# Fitting a nanobody to a bacterial response regulator

Target, a bacterial response regulator or one domain of it: MRVFIVEDSEVVRERLITMLSEIKGVEIVGEAENTVEAIKAIREQRPIVVILDLRLTAGNGIEVLKGLRQEQIPAMVIVLTNYPYPQYRKRCMDLGADYFFDKSTGFEKVSQVLKQLIRNS

Starting nanobody: QVQLQESGGGLVQAGGSLRLSCAASGNISSIRRMGWYRQAPGKEREFVAAIFKSGYTLYADSVKGRFTISRDNAKNTVYLQMNSLKPEDTAVYYCASNLTLYWGQGTQVTVSS

The predicted pose of the binder on its target:
């Protein structure tokens, strides 16, 4: 299970890496901190799953989602955010996100989704 | 959970057309996207097309312009219209729900030269 992380917070990124490293069958194929870097790297790495923070220091996570779908990239997009407002959820889902999780509870939910995908693959 | 049933595969000459169908049943409300993947003998399974609940569509570069994915919400069915078929399109085609959480059994498409 090839996973890519879009997150500009080093603390959150390290927590994600630690959690994902404990899941048998997960490979972290890259990370990015901004919109342009993320789209380029995801195109090149062709991950199965992208974990996406909506708030990025140099850009907007919704722009990453738009860019991926405009380029016909079929990766599963799991939005993981501190700003789980209903209007952001609706917009992300309409733009082709697969999941939208609040960071406060979302790390476990990401783990559950990945484990289920690995089991069913 | 979700059950998927493919139909419409078969043998066709190069340049011909086929239409695949995938009927979904069970927990329909949980479906966020439906898609098609294919696997040729000795090759890895590859993405073909997807349609999201919103109507947004995605296509692999190799099929873009030739294949069209569509949905009939009344029948809970997704279609793959495959035009201008090539021998390279020969594969087992799998319907999938929510990326790869649920799979159909697959339908064979064979394109003869």
């Amino acid at each position: 299970m090839r996973v890519f992380i879009v997150e500009d917070s080093e603390v959150v990124r390290e927590r994600l890496i630690t959690m994902l490293s404990e899941i048998k069958g997960v490979e972290i194929v890259g990370e990015a901190e901004n919109t342009v870097e993320a789209i380029k790297a995801i195109r090149e790495q062709r991950p199965i799953v992208v974990i996406l923070d909506l708030r990025l220091t140099a850009g907007n996570g919704i722009e990453v989602l738009k860019g991926l779908r405009q380029e016909q990239i079929p990766a599963m997009v799991i939005v993981l955010t501190n700003y789980p407002y209903p209007q952001y959820r609706k917009r992300c889902m309409d733009l082709g996100a697969d999941y939208f999780f609040d960071k406060s509870t979302g790390f476990e939910k990401v783990s559950q989704v990945l484990k289920q995908l690995i089991r069913n693959s | 959970q979700v059950q998927l049933q493919e139909s419409g595969g078969g043998l066709v000459q190069a340049g011909g057309s086929l239409r695949l169908s995938c009927a979904a049943s069970g927990n329909i409300s949980s479906i966020r996207r439906m898609g098609w993947y294919r696997q040729a003998p000795g090759k890895e399974r590859e993405f073909v097309a997807a349609i999201f609940k919103s109507g947004y569509t995605l296509y692999a570069d190799s099929v873009k312009g030739r294949f069209t994915i569509s949905r009939d919400n009344a029948k809970n069915t997704v279609y793959l219209q495959m035009n201008s078929l090539k021998p390279e399109d020969t594969a087992v085609y799998y319907c999938a729900s929510n990326l790869t959480l649920y799979w159909g059994q697959g339908t064979q498409v064979t394109v003869s030269s």

The site spans target helices, strands and loops, mixing charged residues (Arg69, Asp94, Asp98) with nonpolar ones (Pro74, Met76, Met93, Leu117). Numbering is sequential along each chain and follows no antibody scheme. All structures and binding changes here are computed, not measured.

Each step makes substitutions in the working design, the best nanobody so far, and only improvements carry forward.

## Step 1

What does p.Leu101Tyr do in CDR3?

Predicted affinity falls sharply. Binder Leu101 rests against target Gln116 and Leu117, its backbone hydrogen-bonded to Asn120. The variant cannot be placed reliably, perhaps because the ring is too bulky here.

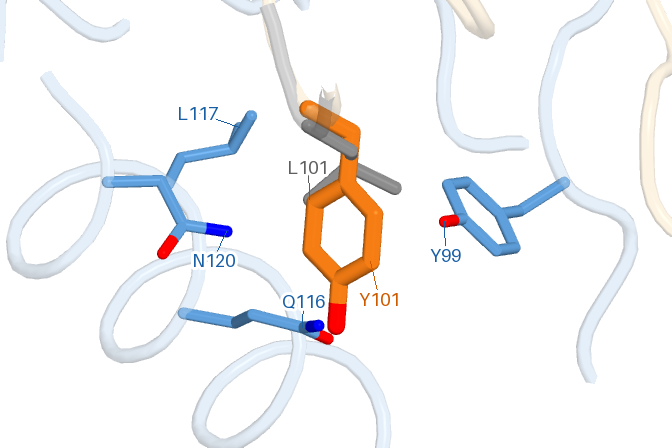
p.Leu101Tyr is overlaid on the earlier pose, with the old side chain gray, the new orange, and target Tyr99, Gln116, Leu117 and Asn120 blue. Only one of the repeated predictions is pictured each time, with dashes for its possible hydrogen bonds; some don't hold up in repeat predictions, and the text doesn't count them.

## Step 2

How does p.Phe52Trp + p.Ser54Asn fare in CDR2?

The calculation strongly disfavors it. Binder Phe52 lies on target Gly96, while binder Ser54 hydrogen-bonds to the target's Asp94 backbone. Both replacements are larger and no dependable pose emerges, so either may crowd this close approach.

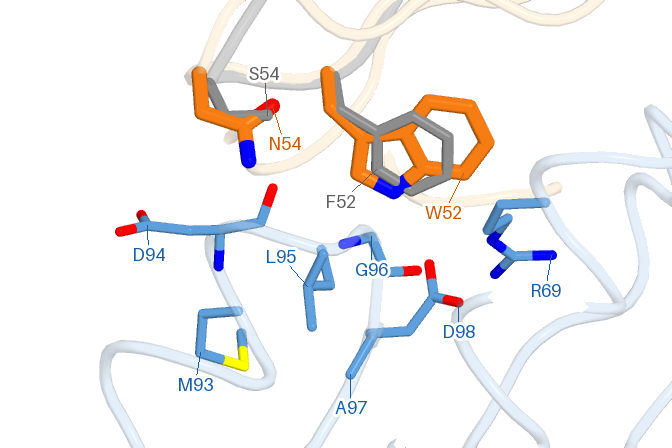
p.Phe52Trp + p.Ser54Asn is overlaid on the earlier pose near target Asp94 and Gly96.

## Step 3

What follows from p.Tyr56Asp in CDR2?

Predicted affinity falls. Binder Tyr56 leans on target Arg69 and hydrogen-bonds to the backbone of Arg69 and Gln70. Aspartate could in principle pair with arginine, but the pose becomes uncertain, suggesting that charge cannot replace the ring's contact surface.

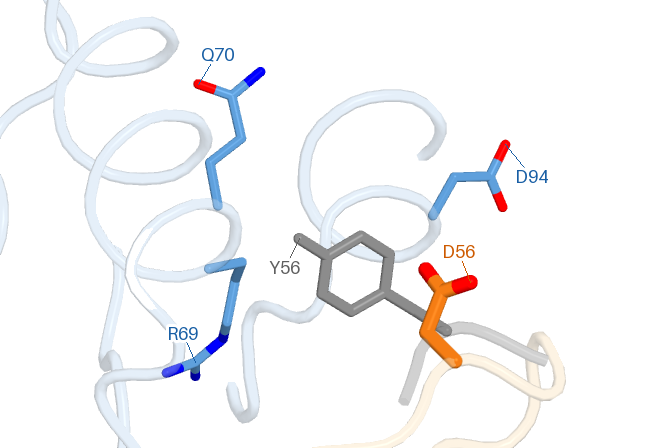
p.Tyr56Asp appears beside target Arg69, Gln70 and Asp94.

## Step 4

What about p.Tyr56Leu at the same position?

Predicted affinity rises, and Leu56 joins the working design. Leucine gives up tyrosine's hydrogen bonds but still touches target Arg69. Taken with the aspartate result, this suggests that nonpolar contact with the arginine matters more than those bonds.

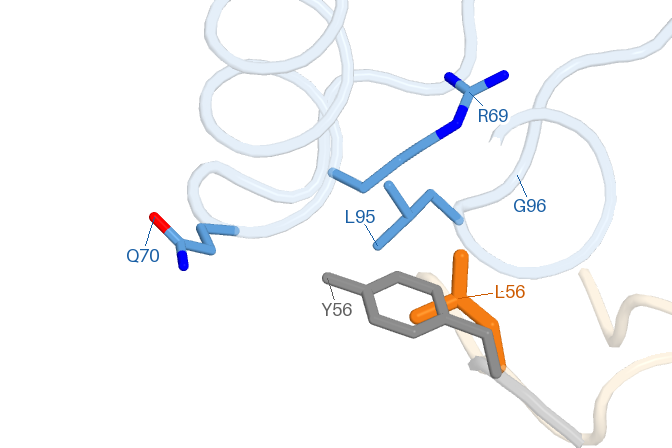
p.Tyr56Leu appears with target Arg69, Gln70, Leu95 and Gly96.

## Step 5

How does CDR3 respond to p.Leu101Glu?

The calculation strongly favors it, and Glu101 is kept. It retains the contact with target Leu117 and the backbone bond to Asn120, and adds a hydrogen bond to target Tyr99. The Gln116 contact goes, as does binder Leu58's contact with target Pro74. A flexible polar side chain may reach a partner that leucine cannot bond, without tyrosine's bulk.

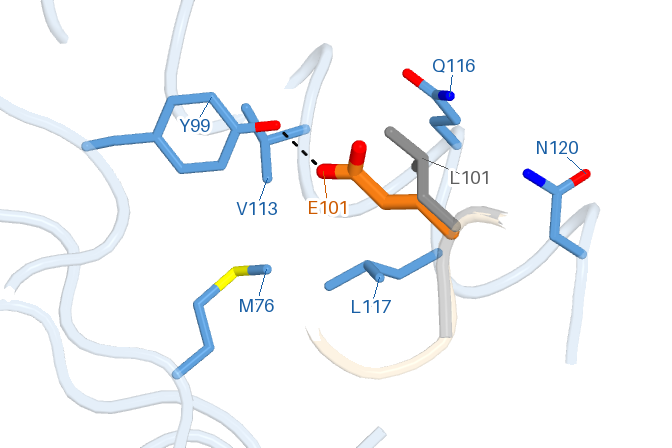
p.Leu101Glu is shown among target Tyr99, Gln116, Leu117 and Asn120.

## Step 6

What happens with p.Leu56Tyr + p.Leu58Val in CDR2?

Predicted affinity falls steeply. Both binder leucines touch target Arg69, and Leu58 also meets target Gln72; the variant has no trustworthy placement. It undoes an earlier gain and shortens residue 58, and these effects cannot be separated.

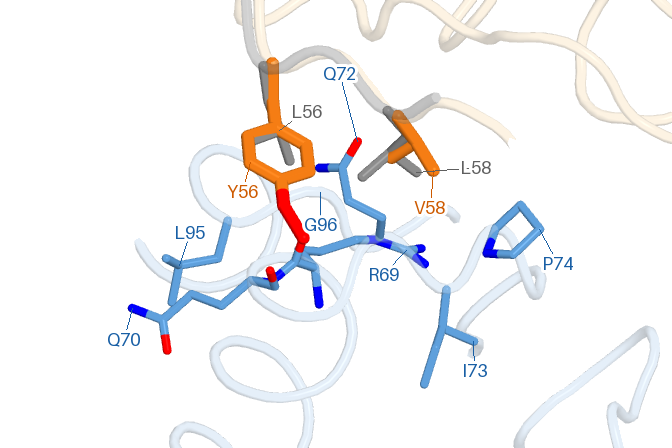
p.Leu56Tyr + p.Leu58Val appears near target Arg69, Gln72 and Pro74.

## Step 7

What comes of p.Arg32Asp + p.Tyr102Leu, in CDR1 and CDR3?

The pair is heavily disfavored by the calculation. Binder Arg32 touches target Met93 and hydrogen-bonds to Tyr99 and the Asp98 backbone, whereas Asp32 keeps only Met93. Binder Tyr102 grazes target Gln116, and Leu102 finds no lasting partner.

The nanobody shifts, losing hydrogen bonds from its Arg33 to target Ala75 and its Glu101 to target Tyr99, plus its Leu99 contact with Met76. Repulsion between Asp32 and target Asp98 is plausible, but neither substitution is tested alone.

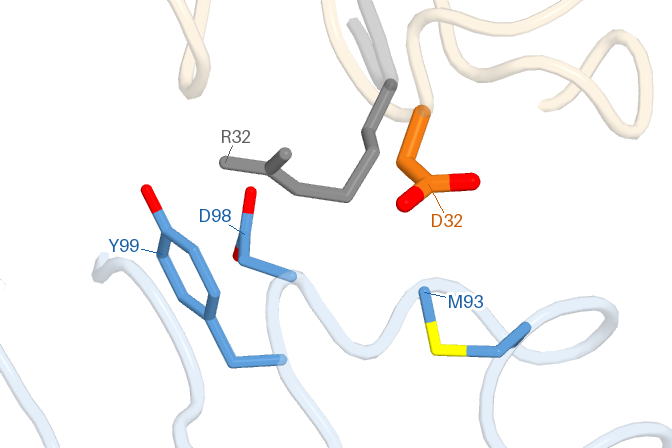
p.Arg32Asp is shown with target Met93, Asp98 and Tyr99.

## Step 8

What is the effect of p.Leu58Gly in CDR2?

Predicted affinity falls a long way. Glycine removes the side chain lying against target Arg69 and Gln72, and the binding arrangement becomes unclear. Lost contact and a looser backbone could both contribute.

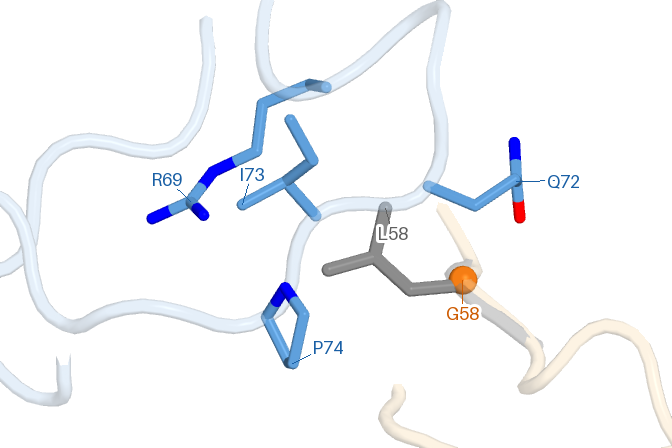
p.Leu58Gly is overlaid on the earlier pose beside target Arg69 and Gln72.

## Step 9

How does p.Phe52Arg perform in CDR2?

It is strongly disfavored by the calculation, which settles on no clear complex. Target Gly96 has no side chain, so its exposed backbone probably suits a flat phenyl ring better than a long, charged arginine.

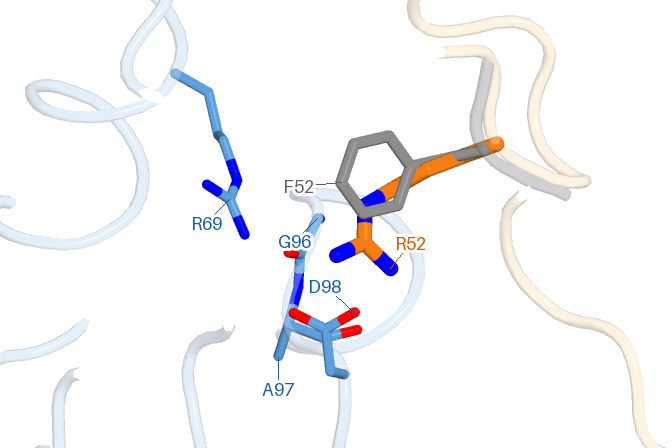
p.Phe52Arg is overlaid on the earlier pose near target Arg69, Gly96 and Asp98.

## Step 10

Where does p.Arg33Leu + p.Tyr59Arg, in CDR1 and CDR2, lead?

It brings a large fall in predicted affinity. Binder Arg33 forms a salt bridge with target Asp98 and hydrogen-bonds to the Pro74 and Ala75 backbone, which leucine's side chain cannot do. Binder Tyr59 bonds to target Gln72 through its own backbone. Losing Arg33 is a plausible cause, but two substitutions and an unresolved pose leave this open.

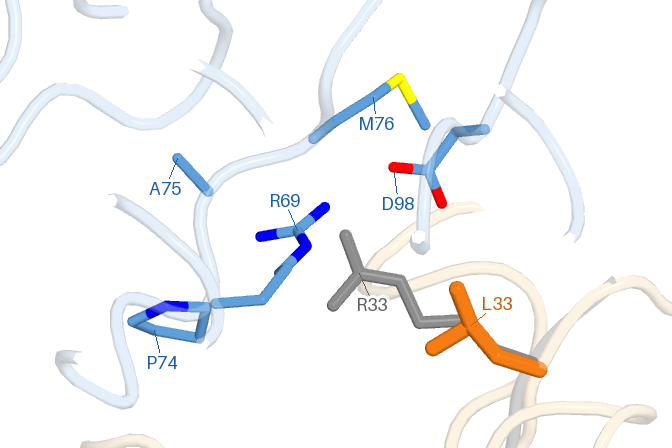
p.Arg33Leu is overlaid on the earlier pose beside target Pro74, Ala75 and Asp98.

## Step 11

What about p.Phe52Asn + p.Leu99Ile, in CDR2 and CDR3?

Predicted affinity falls greatly, and the nanobody's placement is doubtful. The binder loses its ring over target Gly96 and changes the branching of the side chain against target Met76. Either could spoil the fit.

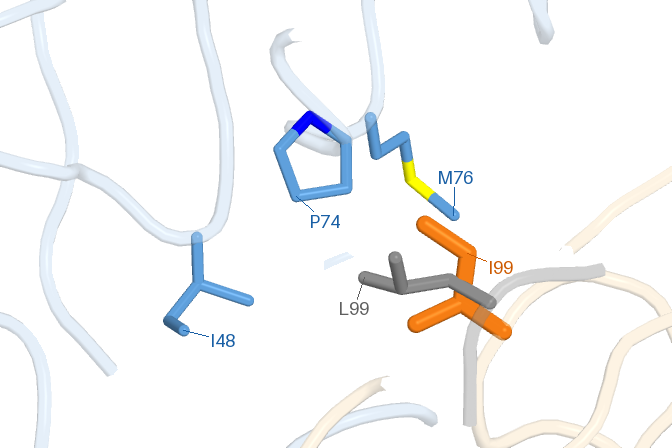
p.Leu99Ile appears with target Ile48, Pro74 and Met76.

## Step 12

What does p.Leu58Gln do in CDR2?

The calculation disfavors it by a wide margin and offers no reliable pose. Glutamine is near leucine in size but polar, so the contact with target Arg69 and Gln72 seems to depend on nonpolar character or shape as well as volume.

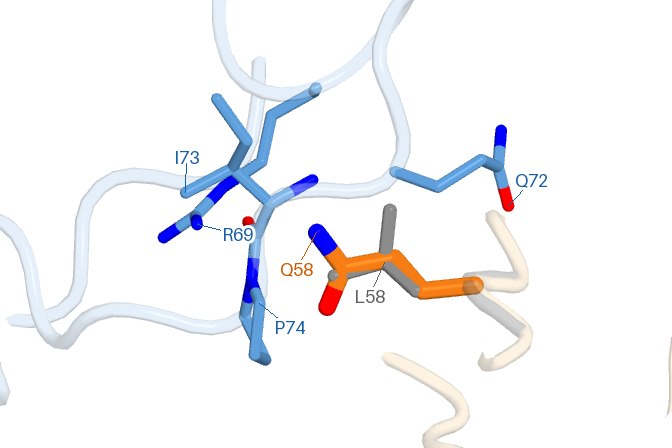
p.Leu58Gln is overlaid on the earlier pose near target Arg69 and Gln72.

## Step 13

How does p.Arg32Asn + p.Leu99Phe fare, in CDR1 and CDR3?

The pair is favored by the calculation, and both enter the working design. Binder Asn32 keeps target Met93 and trades contacts with Asp98 and Tyr99 for a hydrogen bond to the Ala97 backbone. Where binder Leu99 meets only target Met76, Phe99 also reaches Ile48, Ala75 and Leu117.

Meanwhile, binder Arg33 loses its bond to target Ala75, and binder Glu101 loses target Tyr99 and Leu117. Fuller coverage of the nonpolar patch may outweigh these losses, although neither substitution can be credited alone.

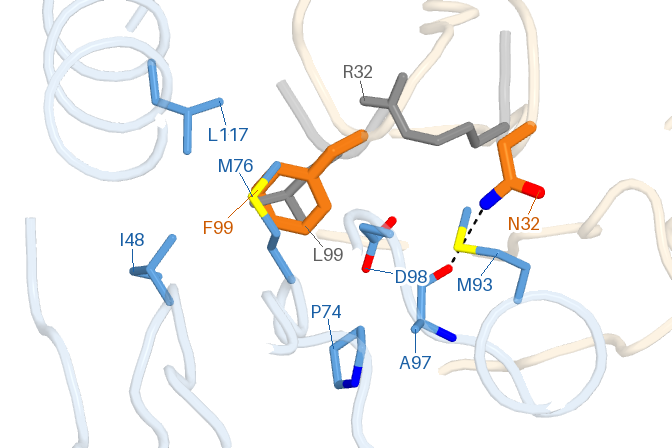
p.Arg32Asn + p.Leu99Phe is shown with target Ile48, Met76, Met93, Ala97 and Leu117.

## Step 14

What follows from p.Tyr59Gly + p.Phe99Asn, in CDR2 and CDR3?

Predicted affinity falls. Binder Gly59 preserves the backbone bond to target Gln72. Binder Asn99 keeps target Met76 and bonds to the Pro74 backbone, but loses Ile48, Ala75 and Leu117. New contacts from binder Asn32 to the target's Met93 backbone and binder Glu101 to target Gln116 do not compensate. Reduced nonpolar coverage is a likely cause, though glycine may contribute.

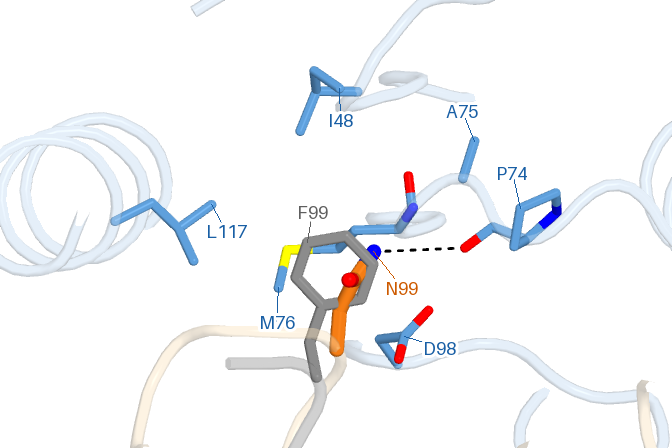
p.Phe99Asn appears among target Ile48, Pro74, Met76 and Leu117.

## Step 15

What is the effect of p.Arg33Ser in CDR1?

The calculation strongly disfavors it. Serine hydrogen-bonds to target Asp98 but loses the salt bridge and the bond to the Pro74 backbone. The nanobody moves, and its Phe99 leaves target Ile48. Arginine's reach and charge appear to anchor the pose despite the like-charged target Arg69 nearby.

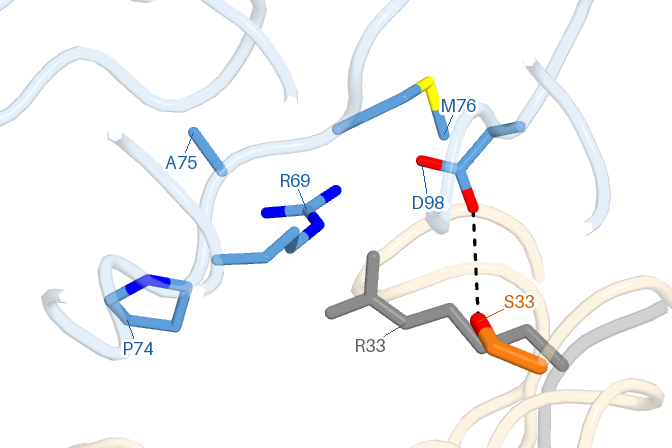
p.Arg33Ser is shown beside target Arg69, Pro74 and Asp98.

## Step 16

How does CDR2 respond to p.Phe52Glu?

Predicted affinity falls sharply, with no well-defined complex. The ring over target Gly96 gives way to an acid near target Asp98. Since arginine also fares badly, losing the ring is a simpler explanation than the sign of the charge.

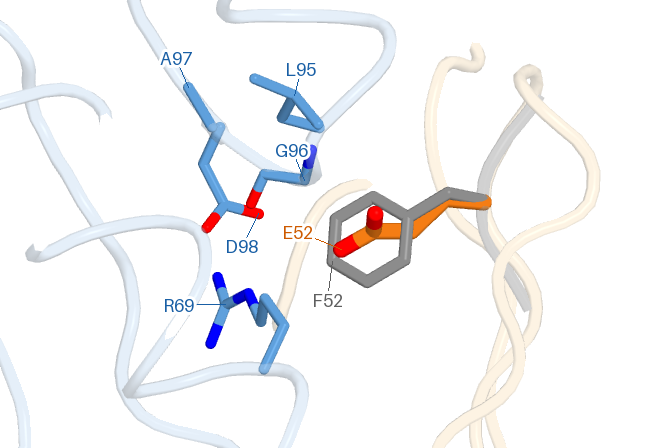
p.Phe52Glu is overlaid on the earlier pose near target Gly96 and Asp98.

## Step 17

What happens with p.Leu58Tyr in CDR2?

It is heavily disfavored by the calculation, and the pose is uncertain. Tyrosine may be too large for the space leucine occupies against target Arg69 and Gln72.

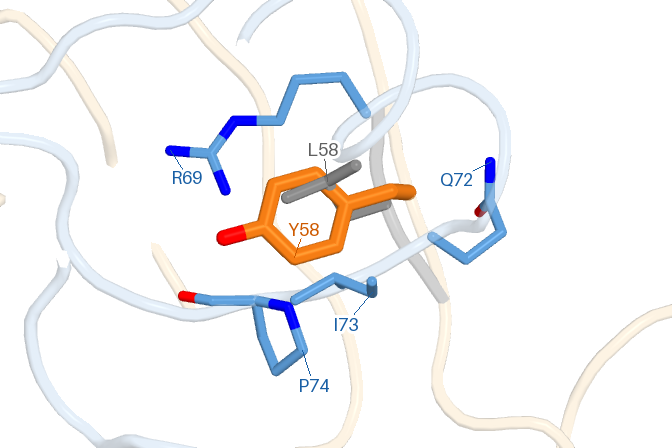
p.Leu58Tyr is overlaid on the earlier pose beside target Arg69, Gln72 and Pro74.

## What the target asks of a binder

The best design comes from step 13 and carries p.Arg32Asn + p.Tyr56Leu + p.Leu99Phe + p.Leu101Glu. Its predicted affinity is far above the starting nanobody's, and its interface is modelled with confidence.

Final nanobody: QVQLQESGGGLVQAGGSLRLSCAASGNISSINRMGWYRQAPGKEREFVAAIFKSGLTLYADSVKGRFTISRDNAKNTVYLQMNSLKPEDTAVYYCASNFTEYWGQGTQVTVSS

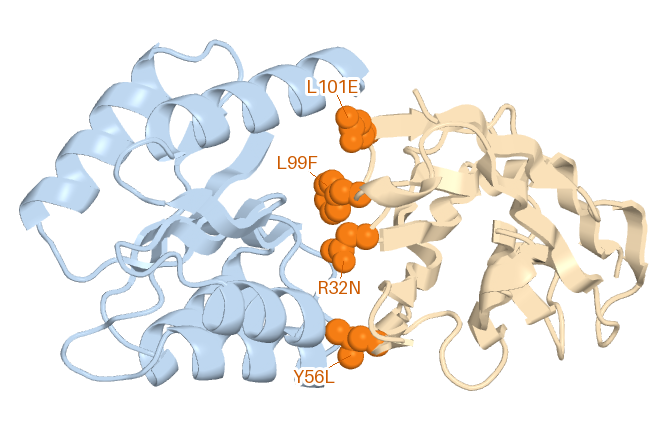
The final complex shows the target in pale blue, the binder in pale orange and the substituted side chains as orange spheres.

In CDR1, the predictions favor a long, positive Arg33 reaching target Asp98. In CDR2, they favor closely fitted nonpolar side chains: Phe52 over target Gly96, Leu56 against Arg69, and Leu58 against Arg69 and Gln72.

In CDR3, they favor aromatic Phe99 on the target's Ile48, Ala75, Met76 and Leu117 patch, a gain seen only together with binder Asn32. Glutamate is preferred at binder position 101, although its final contact, a backbone bond to target Asn120, does not explain why.

Binder Phe47, Ser54 and the Tyr59 backbone complete the interface at target Pro74, Asp94 and Gln72 respectively, but no step isolates their preferences.

The predictions argue against a short side chain at binder position 33, either charge at 52, aspartate at 56, a tiny, polar or bulky replacement at 58, and tyrosine at 101.